The target is a copper-binding protein from Candidatus Rokubacteria bacterium.

Target sequence: MISLARLSGQAPDGPVTMKTSPTDVGIAGFAFGPTKLTIAPGQYVTWTNADDSPHQITLAQSQERSAVLLKGQSHTQAFATAGVYEYTCGLHPNMKGSVEVK

Starting minibinder: QSKMSDDEAFKIVEMLIKSLEKQAERMSLEELEEDAKATENFIREEFPSPKKREEALRIFRKEYDKVKKEMEARA

A model of the two together, with the target as the first chain:
């Protein structure tokens, strides 16, 4: 167990050693940041809720839903196939985002 | 039974209620109404007990109506 290797157990620790992972999405102020994320096939996206309000990731096409995320909780998901995956918060459908896999 | 208990679902509803005024600051009444429908659907789907489900709907609608009235008064 190494303190510098962000080993929270959410996603496989890759060879990329960036200060901020390009695959992270923040949830704050009833919005996703970034609203559009581009990743390579097989990468993981991690959503972390910074709001006091609960949130839930809902994929538009599959209707797959994360667990409800309380403040400080995260959901991690891999996207193996190229495409555009639109999503909302299932509790706040006006919150929209997308993951482009190419 | 990966489903949550009535108590867990009530906790989520309470947090959603506490956030309604913050939501109203960031969205239109139409958008807030759409989110309120999503909360009602959450209650219908997640509360095991029909009585607790009805109670949660009543509580949420009461608090939503208060926030809605406040938004309408400022329009």
């Amino acid at each position: 167990m190494i303190s510098l290797a962000r080993l929270s157990g959410q996603a496989p620790d890759g060879p990329v050693t960036m200060k901020t992972s390009p695959t992270d999405v923040g949830i704050a102020g009833f919005a996703f940041g970034p609203t559009k994320l581009t990743i390579a096939p097989g990468q993981y996206v991690t959503w972390t809720n910074a709001d006091d309000s609960p949130h839930q990731i809902t994929l538009a096409q599959s209707q797959e839903r994360s667990a409800v995320l309380l403040k400080g909780q995260s959901h991690t998901q891999a996207f193996a196939t190229a495409g555009v995956y639109e999503y909302t918060c299932g509790l706040h459908p006006n919150m929209k985002g997308s993951v482009e896999v190419k | 039974q990966s489903k949550m208990s009535d108590d867990e679902a009530f906790k989520i509803v309470e947090m959603l209620i506490k956030s309604l005024e913050k939501q109203a600051e960031r969205m239109s009444l139409e958008e807030l109404e759409e989110d309120a429908k999503a909360t009602e659907n959450f209650i219908r789907e997640e509360f095991p007990s029909p009585k607790k489900r009805e109670e949660a709907l009543r509580i949420f609608r009461k608090e939503y109506d208060k926030v809605k009235k406040e938004m309408e008064a400022r329009a």

All structures and binding effects described here were computed, not measured.

## Variant 1

With F42M/E45D, predicted binding suffered. Met42 kept the phenylalanine's contact with target Leu91, but Asp45 lost the salt bridge that Glu45 had made to target Arg65. Aspartate is one methylene shorter and probably could not reach.

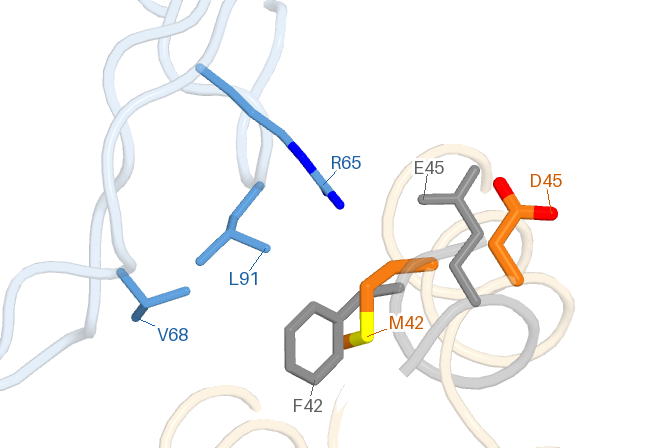
F42M/E45D beside target Arg65, Val68 and Leu91, with old side chains gray, new ones orange and target residues blue. Only one of the repeated predictions is pictured each time, with dashes for its possible hydrogen bonds; a bond that most other predictions lack is treated as absent in the text.

## Variant 2

Following K22L/Q23I/E45F/E46L, the modelled complex was far less stable. Leu22 and Ile23 still lay against target Phe30, but uncharged Phe45 gave up the bridge to target Arg65. The binder's Ile12 also came away from target Pro54 and Val68, suggesting a cost in hydrophobic packing too.

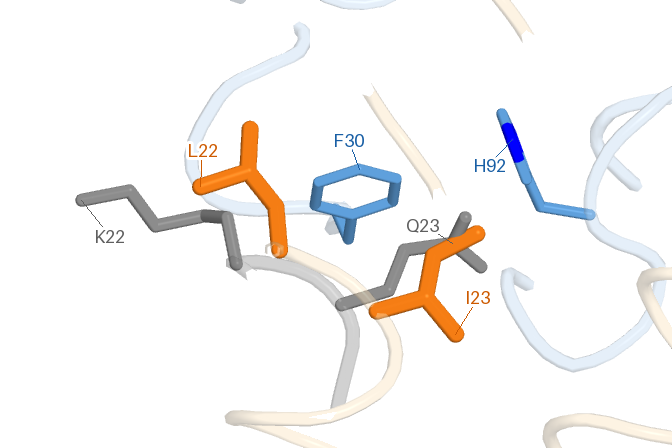
Q23I and K22L beside target Phe30 and His92.

## Variant 3

Predicted binding after E31P/A38P was far worse than that of the incumbent, still the starting design. Binder positions 31 and 35 both lost hydrogen bonds to target Asn94. Proline lacks an amide hydrogen and may have distorted helix 2, although Pro38 retained the alanine's contacts.

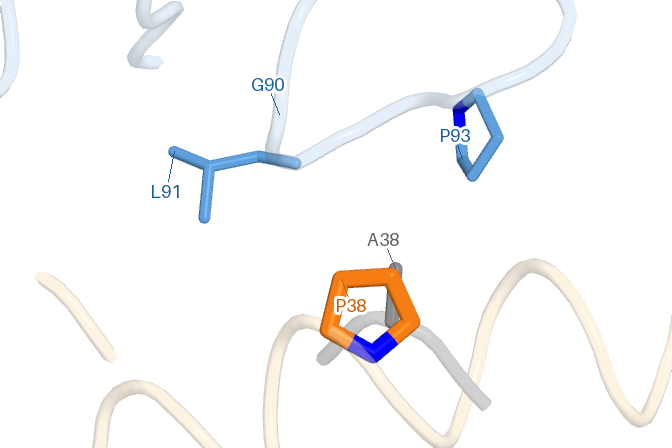
A38P beside target Gly90, Leu91 and Pro93.

## Variant 4

In the S19E/E34G/D35L/E45W variant, computed recognition of the target was much poorer. Glu19 gained hydrogen bonds to target Ser53 and His92, but the binder shifted, losing the hydrogen bonds from positions 31 and 35 to target Asn94. Trp45 rested against target Arg65 with no charge to offer it. These losses probably outweighed the gains.

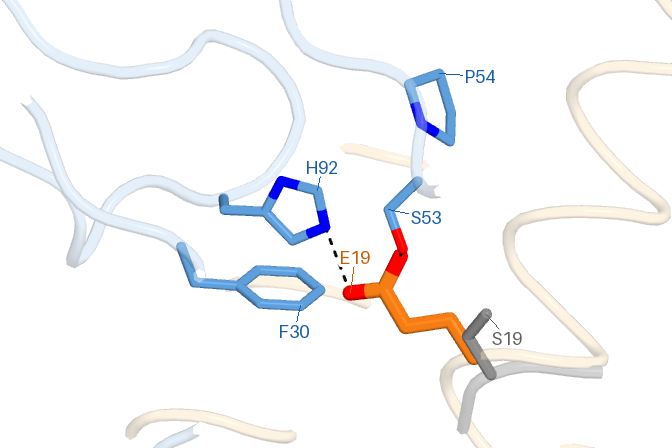
S19E near target Phe30, Ser53 and His92, with the old binder superposed on the new pose.

## Variant 5

The D35E/E46A binder was predicted to perform like the incumbent. Glu35 still touched target His92 but lost the aspartate's contact with target Pro93 and hydrogen bond to Asn94, so that bond seemed dispensable here. Glu46 had only grazed target Arg65, leaving little to lose.

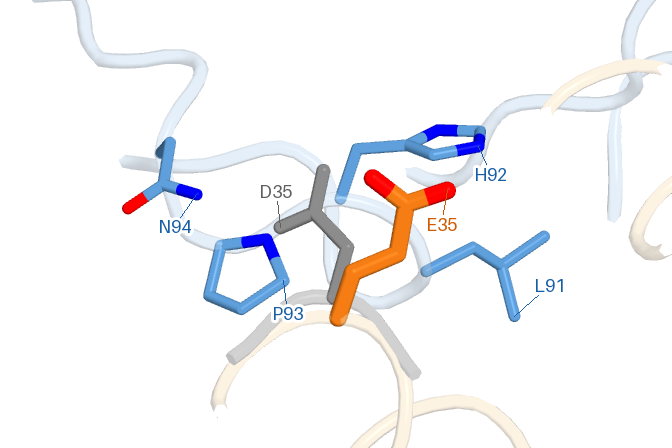
D35E beside target His92, Pro93 and Asn94.

## Variant 6

Carrying L16Y/K22E, the binder was expected to attach more firmly, and it became the incumbent. Tyr16 kept the leucine's contacts with target Pro54 and Leu91 and added His92, while binder Ser19 gained a hydrogen bond to the backbone of target Ser53. Glu22 stayed against target Phe30, though near the like charges of target Asp51 and Asp52. The ring plausibly filled the space between target loops better, but neither substitution was tested alone.

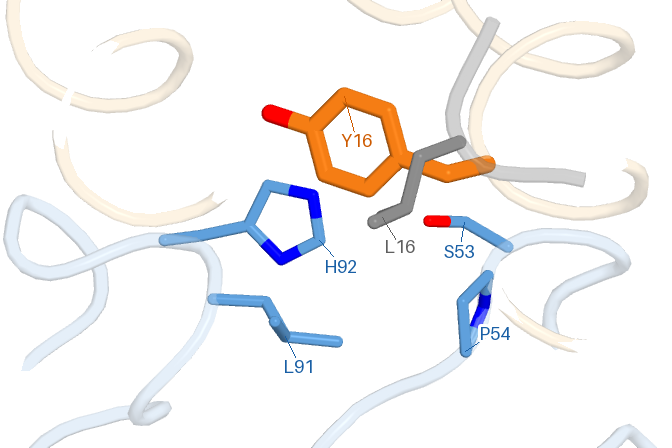
L16Y among target Ser53, Pro54, Leu91 and His92.

## Variant 7

With K11R/M15E/Y16F/M27W, predicted binding suffered badly. In the incumbent, Met15 and Tyr16 had covered target Pro54, and Met27 had touched target Phe30. The variant could not be placed reliably on the target, so there were no new contacts to explain the loss.

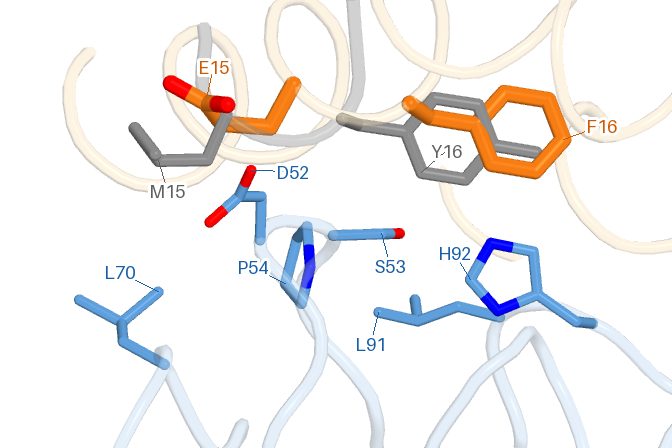
Y16F and M15E with target Pro54, Leu70, Leu91 and His92.

## Variant 8

Following K11R/R26G/M27L/E45D, the computed complex was less stable. Arg26 had lain across target Gly29 and Phe30, with Met27 also touching that ring, and neither replacement held a lasting contact. Asp45 again failed to pair with target Arg65. Any of these losses could have contributed.

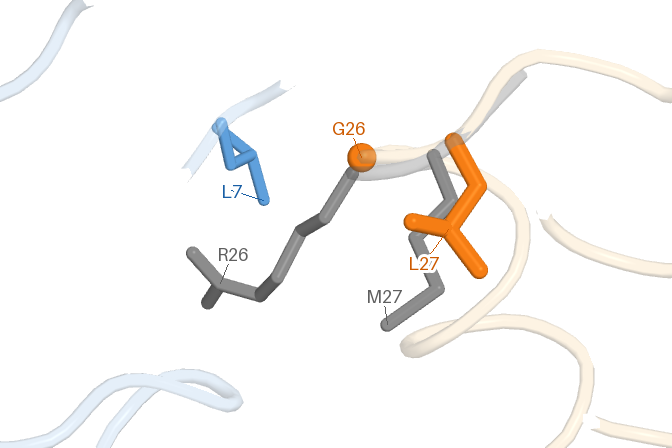
R26G and M27L with target Leu7, the old binder superposed on the new pose.

## Variant 9

Modelled binding after I12M/Y16W/E31D/E34R was far worse than the incumbent's. Met12 added a contact with target Leu91, Trp16 added a hydrogen bond to target His92, and Asp31 and Arg34 both bonded to target Asn94. The interface looked richer, so the contacts did not explain the result.

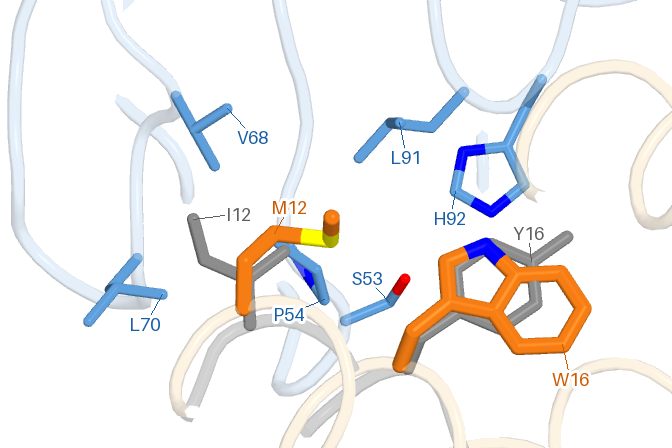
Y16W and I12M among target Pro54, Val68, Leu91 and His92.

## Variant 10

In the A38I/F42Y variant, predicted recognition was much poorer. Both positions kept their partners, but binder Met15 left target Pro54, Tyr16 left target Leu91, and Ser19 moved its hydrogen bond from the backbone of target Ser53 to the side chain. Added bulk on helix 2 may have unseated helix 1.

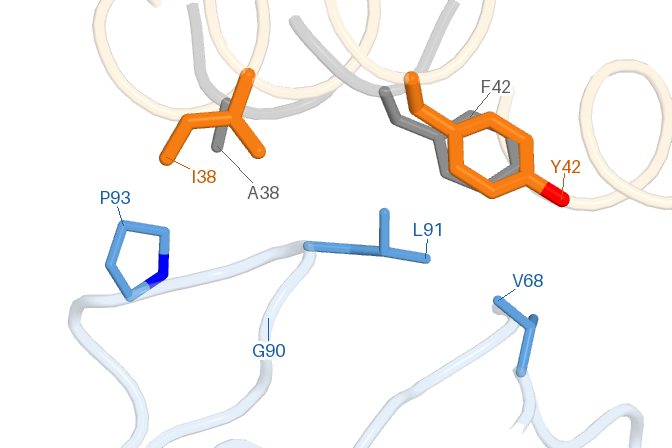
A38I/F42Y beside target Val68, Leu91 and Pro93.

## Variant 11

The E22D/F42L binder was predicted to underperform the incumbent. Asp22 only brushed target Phe30, where the glutamate had packed, and Leu42 held target Leu91 but lost the phenylalanine's contact with target Val68. Both side chains were probably too short to cover these nonpolar surfaces.

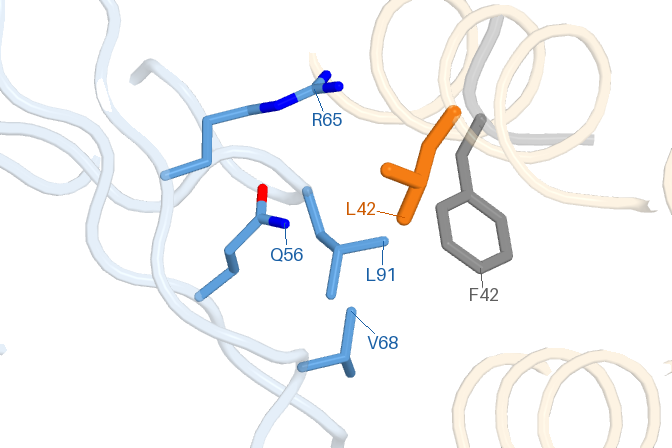
F42L near target Gln56, Arg65, Val68 and Leu91.

## Variant 12

Carrying I12V/E34Q, the binder was expected to attach about as firmly, and the incumbent stayed. Val12 preserved the contacts with target Pro54 and Val68, and Gln34 the hydrogen bond to target Asn94, which apparently needed no charge.

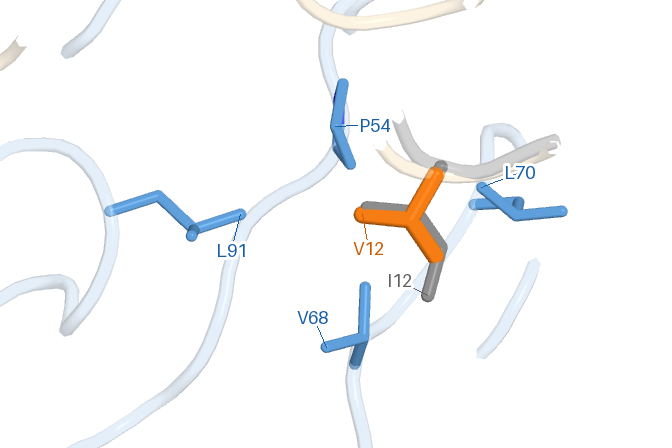
I12V beside target Pro54, Val68, Leu70 and Leu91.

## Variant 13

With S19F/E22N/Q23M/E45R, computed binding suffered severely. No dependable model of the complex emerged, so any explanation is conjecture. Phe19 removed the hydroxyl that had bonded to target Ser53, and Arg45 put a positive charge where glutamate had paired with target Arg65.

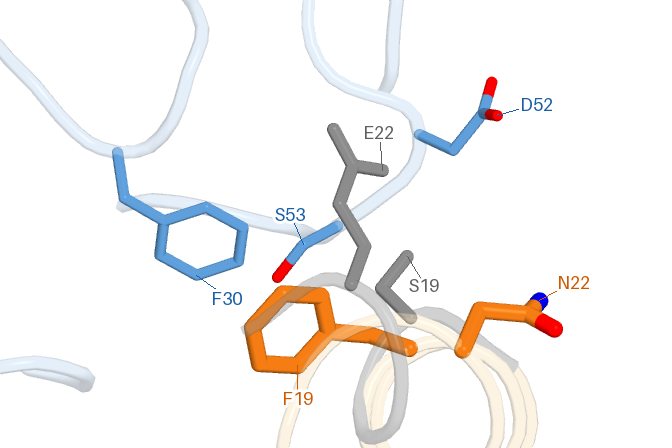
S19F and E22N with target Phe30, Asp52 and Ser53.

## Variant 14

Following E22R/A38S/F42L/E45N, the modelled complex was far less stable. Arg22 traded packing against target Phe30 for a salt bridge to target Asp52. That apparently could not offset the other changes: Asn45 lost target Arg65, Leu42 again missed target Val68, and binder Ser19 lost its bond to the target backbone.

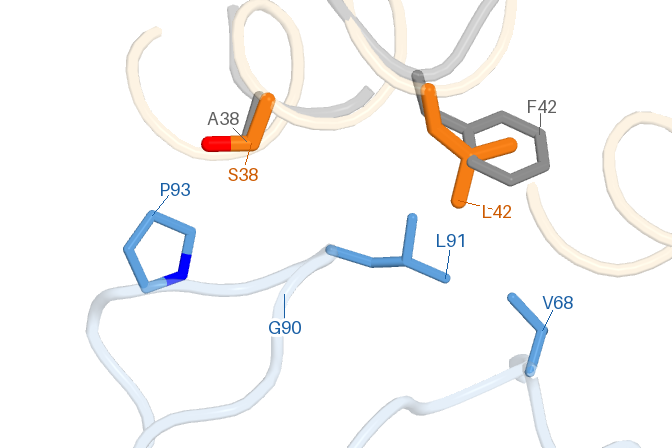
A38S and F42L beside target Val68, Leu91 and Pro93.

## Variant 15

Predicted binding after M15A/R26K/M27V/D35N was better than the incumbent's, and all four substitutions were carried forward. Ala15 still touched target Pro54, Lys26 still covered target Gly29 and Phe30, and Val27 withdrew from that ring. Asn35 kept the aspartate's contacts with target His92 and Pro93 and its hydrogen bond to Asn94, while binder Glu31 and Glu34 lost their bonds to that asparagine. A neutral amide may be cheaper to bury than a carboxylate, but the contacts did not clearly explain the gain, and no substitution was isolated.

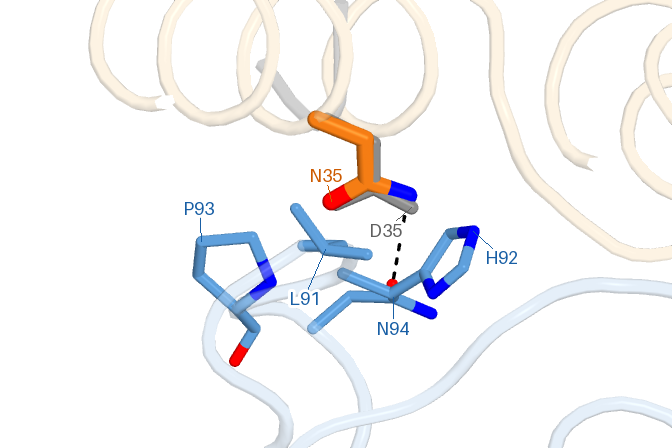
D35N beside target His92, Pro93 and Asn94.

## Variant 16

In the Q23E/T39I variant, predicted recognition was intact but no better, so the incumbent stayed. Glu23 lay against target Phe30 as the glutamine had, and Ile39, like the threonine, only skimmed target Leu91. A new hydrogen bond from binder Tyr16 to that leucine's backbone brought no evident benefit.

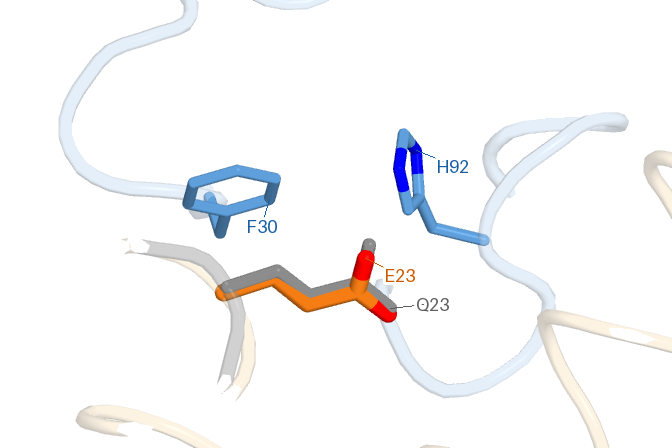
Q23E beside target Phe30 and His92.

## What the predictions favor

The best design overall was variant 15, carrying M15A/L16Y/K22E/R26K/M27V/D35N relative to the start. It was predicted to bind better than the starting design, with a confidently modelled interface.

Final sequence: QSKMSDDEAFKIVEAYIKSLEEQAEKVSLEELEENAKATENFIREEFPSPKKREEALRIFRKEYDKVKKEMEARA

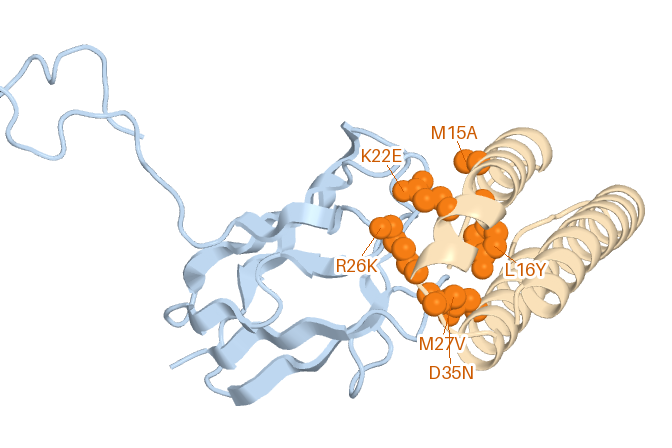
The final complex, with the target pale blue, the binder pale orange and side chains that differ from the start as orange spheres.

The predictions favored two helices laid across the target's loops, with a hydrophobic centre over target Pro54, Val68 and Leu91. On the binder, that meant isoleucine or valine at 12, tyrosine at 16, a small alanine at 38 and phenylalanine at 42, with alanine sufficient at 15. Around this centre they favored binder Ser19 bonding to the backbone of target Ser53, Asn35 bonding to target Asn94, and Glu45 reaching target Arg65. Long side chains at binder positions 22, 23 and 26 covered target Phe30.

The predictions argued against replacing the binder's Glu45 or Phe42, enlarging Ser19 or Ala38, putting proline in helix 2, or giving up the packing against target Phe30. Because substitutions always came in groups, each of these preferences is an inference. Additional contacts alone were no assurance of better predicted binding.